User: The target is an HTH asnC-type domain-containing protein: MENGRLANTELADLVGLSPSPCLRRVRQLESSGVITGYHAAADPTAIGRGFHVLLHVEMAAQDKGTIEAFEAAVTELDEVVHCLRLFGQPDYLLWVAVPDLQTYERFYMAELTGLPGVARTNSQFTMKTIKSTPGLPIPSP

The starting minibinder is: GSLSDEEAERFLERARAIAREIVAELGADPRKPFRYAREVLRRLGLDVRDPEYTYYAIVAAREVLEEAAR

Predicted starting complex, target first:
Amino acid sequence: MENGRLANTELADLVGLSPSPCLRRVRQLESSGVITGYHAAADPTAIGRGFHVLLHVEMAAQDKGTIEAFEAAVTELDEVVHCLRLFGQPDYLLWVAVPDLQTYERFYMAELTGLPGVARTNSQFTMKTIKSTPGLPIPSP
Amino acid sequence: GSLSDEEAERFLERARAIAREIVAELGADPRKPFRYAREVLRRLGLDVRDPEYTYYAIVAAREVLEEAAR
């Protein structure tokens, strides 16, 4: 998806429509649920998200209350851009994106040490991002 | 060990009362129940890393935030 208001004129050019008919068609797609939202993509380094850490988390227990407490806490952390609950080890994988190692250390001490139900963590720094997908691709048929 | 049903209910009532005070002070942000739960636990002198109290504090905070949204 292209940008918001400027994207309307770009979308009209792409589909060969004037801006008014394009707006009506966009609204039809939105009301039908085909378009669920809009995103801009930004360079991670330019927005202060260029230092990536894969944080492996092992939980002390797997009961519903512990899981819900941990997941509620972690979803509020803006520095955690993805959080996955895994089968096997580790229990969770967190993708943390911050400007640098010093910022990661401060974030770790301020926020990650206070997460409920955590038994162990292991911080794994990324060497290089080879591929990333800003949105889910639309599947063929 | 674990809280009995009675202990959990008493805790939830206290946690809700404190959560209402926090919402009055900070405003309601229903996307961040843990923010409120953490402050509830801090005011009670409880460790946020303890998942049982934290779970109940989150339950209480969600309820209070839902009330504020109505």

Where do they meet?

Advisor: The binder's second helix faces target Ala73, Glu76 and Glu111. The following loop runs past target Gly114 and Gly117, and the third helix lies along the target helix from Gly65 to Ala72. All structures and outcomes here are predictions, untested by experiment.

User: Is the binder with Arg35Ile and Arg38Tyr predicted to bind less or more avidly?

Advisor: Far less avidly, so the start remains the incumbent, our best design so far. Binder Arg35 makes a backbone hydrogen bond to target Glu76, and Arg38 a salt bridge to target Glu111. The variant cannot be placed reliably, but removing positive charges beside these acids is a plausible cause.

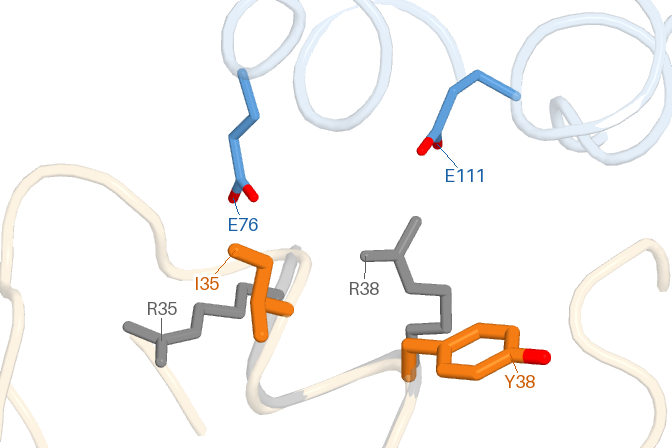
Arg35Ile and Arg38Tyr near target Glu76 and Glu111, with old side chains gray, new ones orange and target residues blue. Here and below, any dashes link polar atoms that lie close in one sampled model; some don't hold up in repeat predictions, and the text doesn't count them.

User: Is Phe34Tyr predicted to bind more strongly?

Advisor: Yes, it appears stronger and becomes the incumbent. This second-helix residue keeps its packing against target Ala73 and Glu76 and its backbone bond to Glu76. It leaves target Pro116, and binder Val48 leaves target Gly114. The hydroxyl may suit the polar surroundings, but no new contact explains the gain.

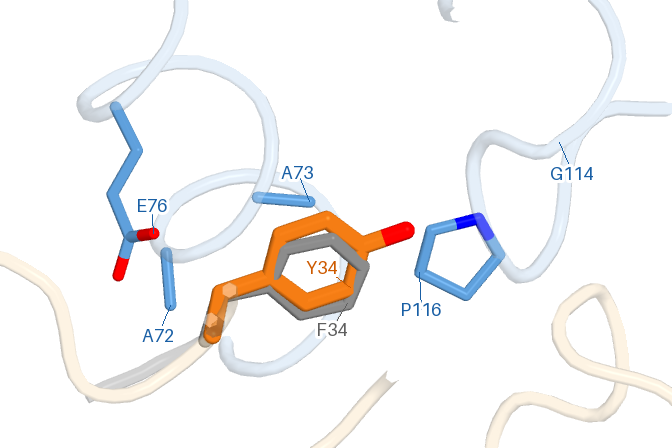
Phe34Tyr beside target Ala73, Glu76 and Pro116.

User: Does Tyr34Trp lose affinity?

Advisor: Yes, predicted affinity falls. The larger ring keeps tyrosine's contacts and adds target Leu77, Gly114, Leu115 and Pro116, while binder Tyr55 loses target Gly65. Its bulk may shift how the third helix sits.

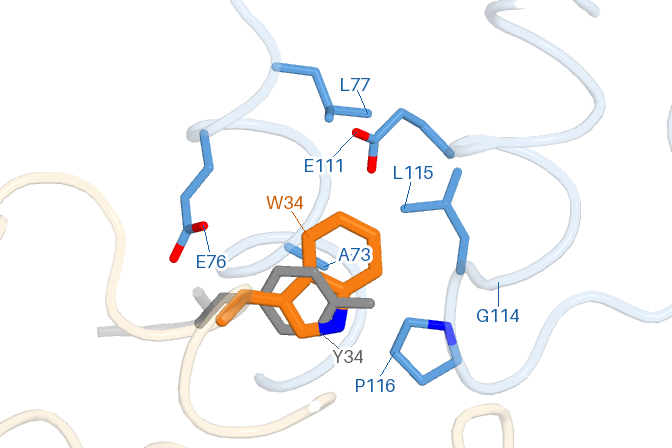
Tyr34Trp among target Ala73, Glu76, Leu77 and Pro116.

User: What would you anticipate from Tyr34Trp with Pro51Gly?

Advisor: A steep predicted decline, with no dependable binding geometry. Binder Pro51, in the third helix, normally rests on target Thr66 and Gly117. Glycine could loosen that region, compounding the cost of tryptophan.

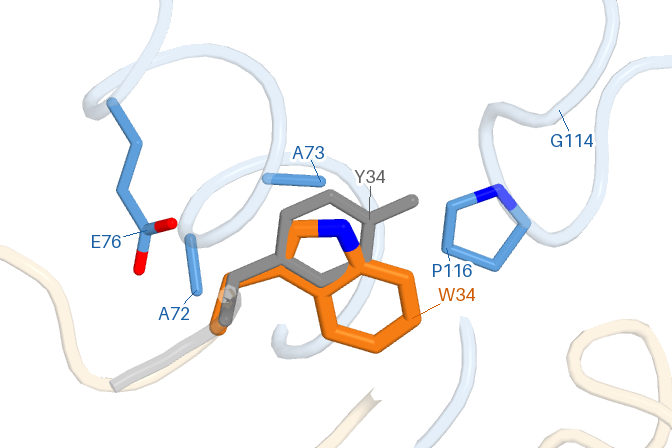
Tyr34Trp near target Ala73, Glu76 and Pro116.

User: Should Tyr34Thr bind less or more avidly than the incumbent?

Advisor: Far less avidly, by prediction. Threonine retains tyrosine's contacts and adds a hydrogen bond to target Glu76, but binder Lys32 loses its packing there. A small, branched side chain probably fills this space poorly.

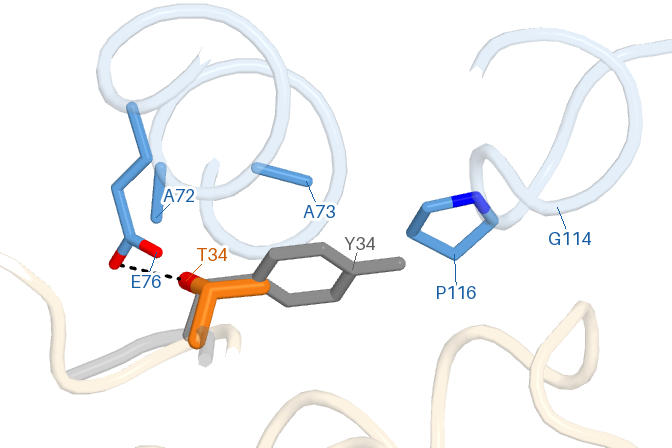
Tyr34Thr beside target Ala73 and Glu76.

User: Is Tyr34Phe with Tyr55Phe predicted to bind more strongly?

Advisor: No, it appears much weaker. Both rings keep their partners, with binder Phe55 on target Gly65 and Glu68, and binder Val48 regains target Gly114. The contacts do not explain why removing the hydroxyls costs so much.

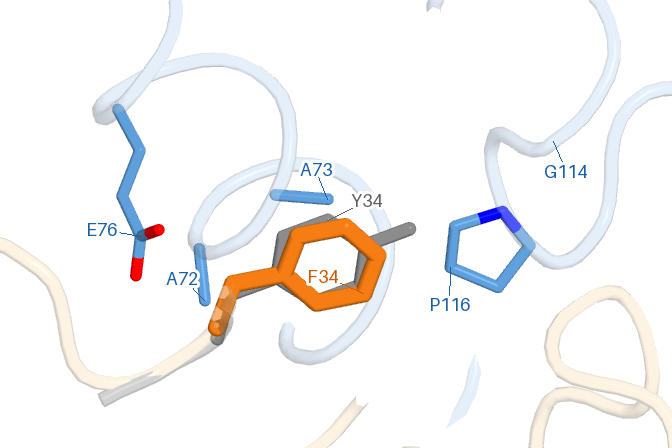
Tyr34Phe beside target Ala73, Glu76 and Gly114.

User: Does Ser2His with Leu26Arg lose affinity?

Advisor: No, it gains predicted affinity and becomes the incumbent. Neither position, in the opening loop and first helix respectively, touches the target steadily before or after. However, binder Arg35 gains a salt bridge to target Glu111, suggesting an indirect benefit that cannot be assigned to either mutation.

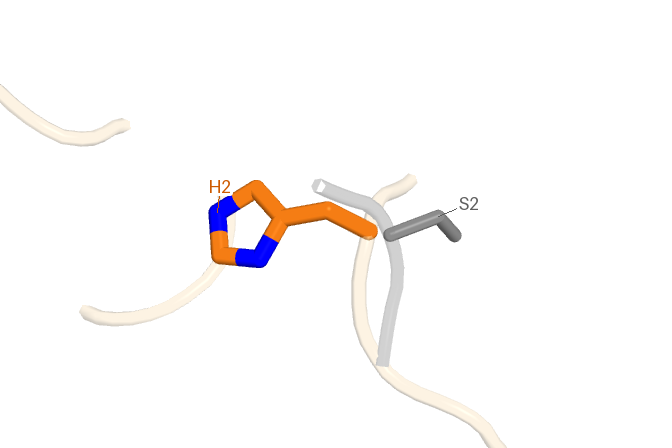
Ser2His, with no target residue near enough to draw.

User: What would you expect from Pro51Ser?

Advisor: Essentially no predicted change, so proline stays. Serine gives up target Gly117 but still touches target Thr66 and now hydrogen-bonds to it, while binder Ile58 picks up packing on target Ala69. These changes may cancel out.

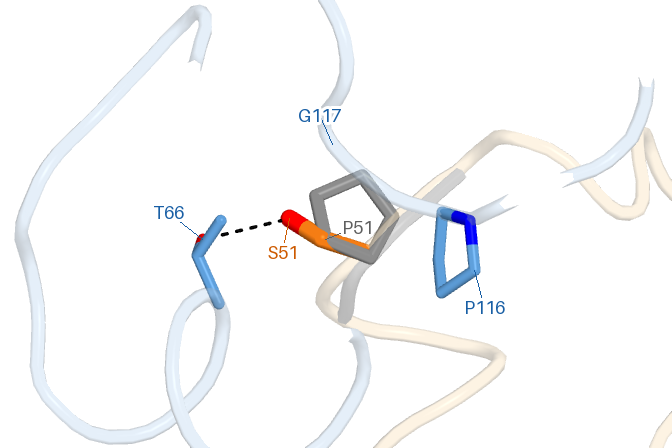
Pro51Ser near target Thr66, Pro116 and Gly117.

User: Would Ala37Gly with Thr54Ala bind less or more avidly?

Advisor: More avidly in the model, and both are carried forward. Binder position 37, in the second helix, has no lasting target contact either way. In the third helix, shrinking Thr54 keeps target Pro116 but releases Ala69, and binder Ile58 gains packing on target Ala69 and Ala72. Alanine may let the helix settle closer, though neither mutation is tried alone.

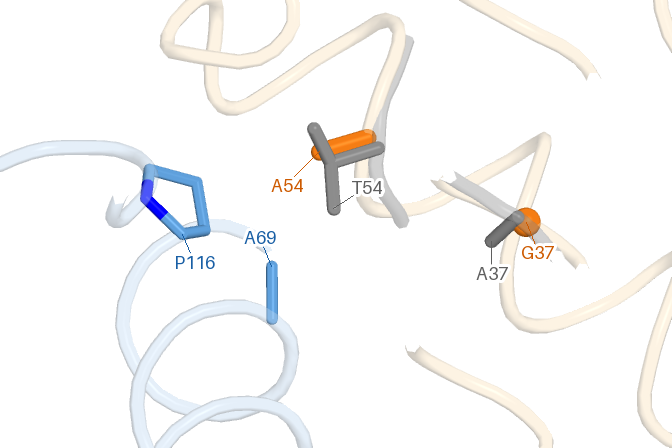
Thr54Ala and Ala37Gly with target Ala69 and Pro116.

User: Is Tyr55Phe alone predicted to bind more strongly?

Advisor: No, it appears comparable, and tyrosine stays. Either ring lies against target Gly65 and Glu68, so this hydroxyl seems dispensable in the incumbent.

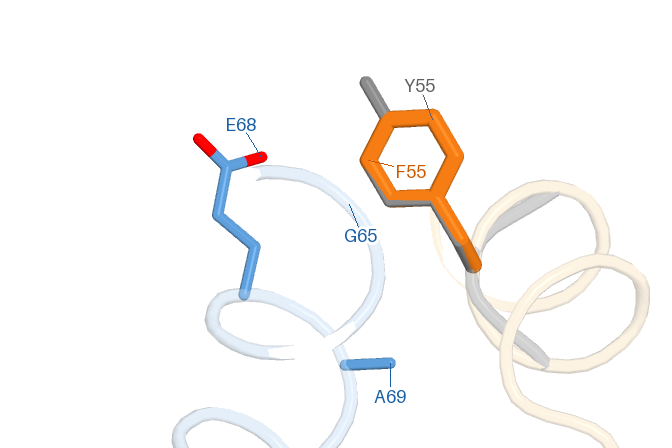
Tyr55Phe beside target Gly65, Glu68 and Ala69.

User: Does Tyr34Phe with Pro51Ala lose affinity?

Advisor: Yes, a large loss is predicted. Binder Phe34 keeps tyrosine's contacts and adds target Pro116, while Ala51 holds target Thr66 but loses Gly117. The missing hydroxyl and the missing proline ring could both contribute.

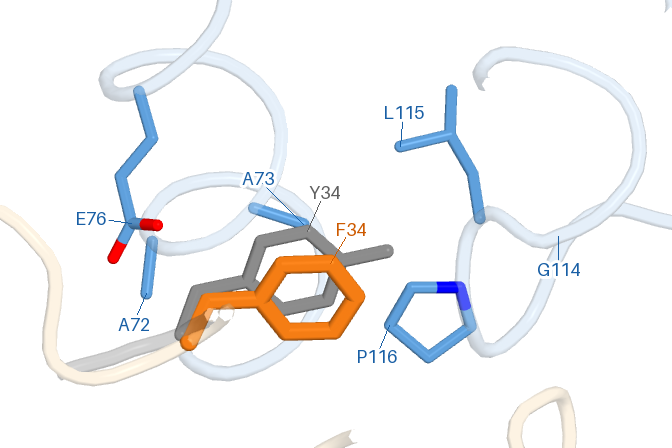
Tyr34Phe near target Ala73, Glu76 and Pro116.

User: What would you anticipate from Pro33Ile with Arg49Tyr?

Advisor: A sharp predicted decline, with the binder docked differently. Binder Pro33 only grazes target Glu76, whereas Ile33 makes a backbone hydrogen bond to it. In the binder's loop, Arg49 touches target Gly114 and bonds backbone to backbone with Gly117. Tyr49 instead hydrogen-bonds to target Glu79 and lies against Thr103, Arg106, Phe107 and Ala110. These new contacts apparently cannot replace the original arrangement.

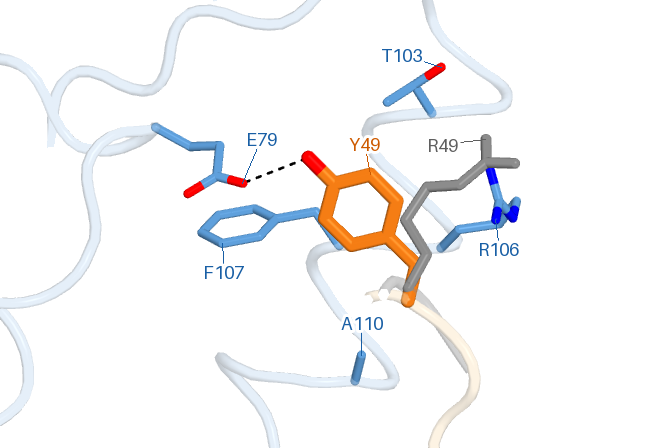
Arg49Tyr near target Glu79, Arg106 and Phe107, with the old binder laid onto the new pose.

User: Should Tyr34Phe with Ile58Ala bind less or more avidly?

Advisor: Far less avidly, the model suggests. Binder Ile58 covers target Ala69 and Ala72, whereas Ala58 has no stable contact. Binder Phe34 adds target Ala72, but Pro51 loses target Gly117 and Tyr55 loses target Gly65 and Glu68. The third helix seems to lose its grip, despite new salt bridges from binder Arg31 and Lys32 to target Asp78.

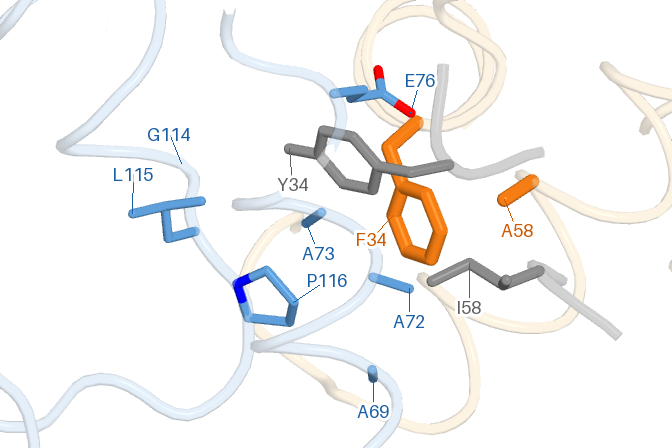
Tyr34Phe and Ile58Ala with target Ala69, Ala72, Ala73 and Glu76.

User: Is Tyr34Asn with Tyr55Phe predicted to bind more strongly?

Advisor: No, it appears far weaker, and its placement is uncertain. Since Tyr55Phe alone is neutral, the likely cause is asparagine, which offers no ring to cover target Ala73 and Glu76.

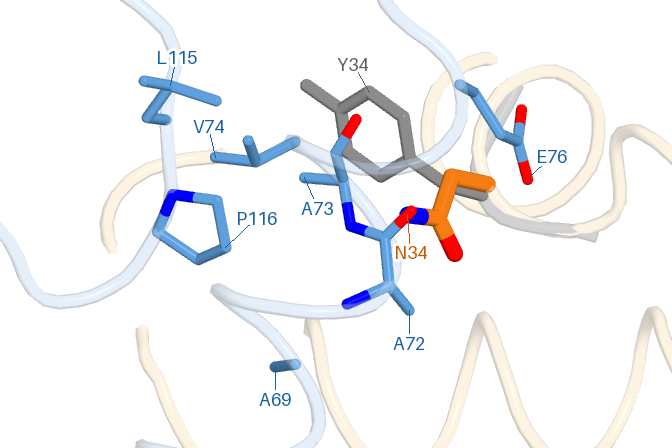
Tyr34Asn, laid onto the earlier design's pose, near target Ala73 and Glu76.

User: Does Val48Thr lose affinity?

Advisor: No, predicted affinity is preserved, and valine stays. In the incumbent, this loop residue rests against target Gly114. Similarly shaped threonine hydrogen-bonds to that glycine's backbone instead, apparently an even trade.

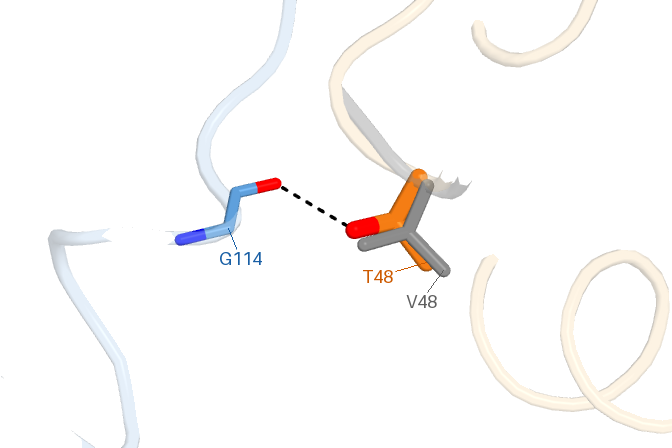
Val48Thr beside target Gly114.

User: What would you expect from Tyr34Trp with Arg49Val?

Advisor: A large predicted decline. Binder Trp34 adds target Pro116, and Val49 preserves both the contact with target Gly114 and the backbone bond to Gly117. The contacts leave the drop unexplained, although tryptophan is already unfavorable alone.

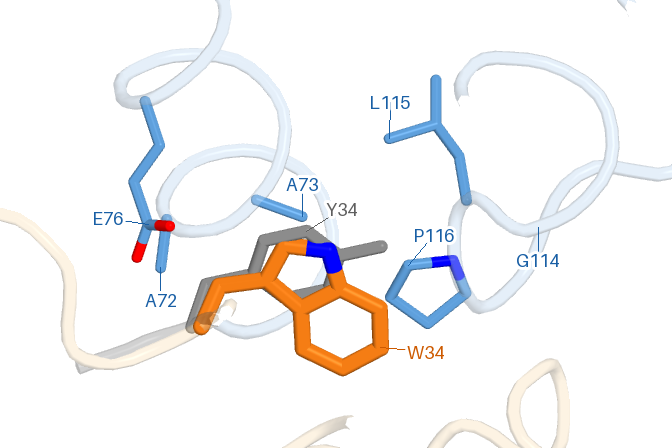
Tyr34Trp with target Ala73, Glu76 and Pro116.

User: Would Tyr34Trp with Val48Pro bind less or more avidly?

Advisor: Much less avidly, by prediction. Tryptophan again reaches target Pro116, while binder Pro48 trades valine's packing for a glancing touch of target Gly114 and Pro116. Proline may distort the loop, but its share of the loss is unclear.

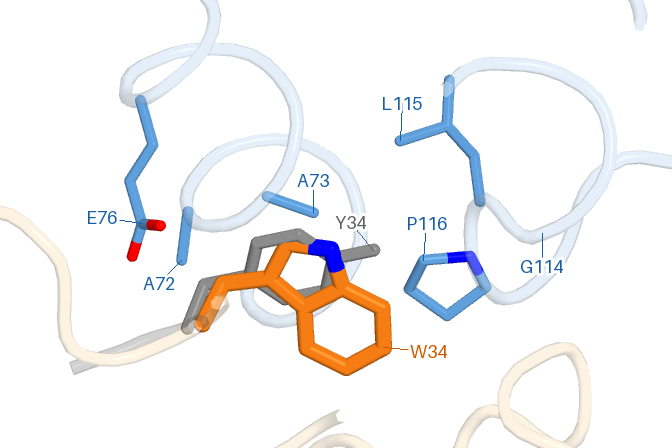
Tyr34Trp near target Glu76, Gly114 and Pro116.

User: Is Arg35His with Pro51Thr predicted to bind more strongly?

Advisor: No, it appears far weaker. Binder His35 hydrogen-bonds to target Glu76 and Glu111 but lacks arginine's salt bridge. Binder Thr51 hydrogen-bonds to target Thr66 and swaps Gly117 for Pro116. Elsewhere, binder Arg49 loses its backbone bond to target Gly117, and binder Lys32 and Ala54 lose their packing. The new bonds seem insufficient to offset this disruption.

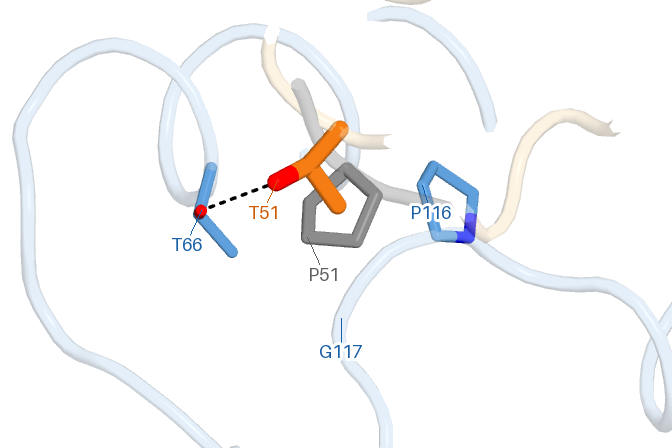
Pro51Thr beside target Thr66, Pro116 and Gly117.

User: Which design is best overall?

Advisor: The one carrying Ser2His, Leu26Arg, Phe34Tyr, Ala37Gly and Thr54Ala. It is predicted to bind far better than the start, with a confidently modelled interface.

Its sequence is: GHLSDEEAERFLERARAIAREIVAERGADPRKPYRYGREVLRRLGLDVRDPEYAYYAIVAAREVLEEAAR

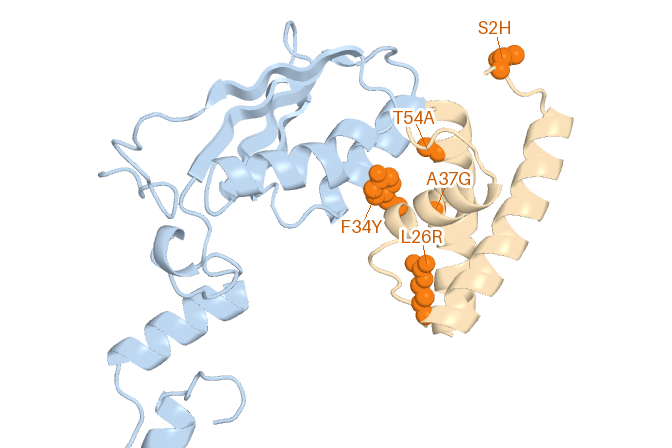
The final complex, with the target pale blue, the binder pale orange and mutated side chains as orange spheres.

User: What does this target want from a binder?

Advisor: The predictions favor tyrosine at binder position 34, over target Ala73 and Glu76, and arginines at 35 and 38 to pair with target Glu111. They favor a loop that holds the backbone of residue 49 against target Gly117, with valine or threonine at 48.

Along the third helix, they favor proline or serine at 51, tyrosine or phenylalanine at 55, and a substantial hydrophobic side chain, isoleucine, at 58 over target Ala69 and Ala72. Small binder residues Gly37 and Ala54 help as a pair, as do His2 and Arg26 away from the interface.

They disfavor replacing Tyr34 with anything tried, larger or smaller, and combinations that remove the interface arginines, disturb the loop or trim Ile58. Extra contacts alone do not signal better predicted binding.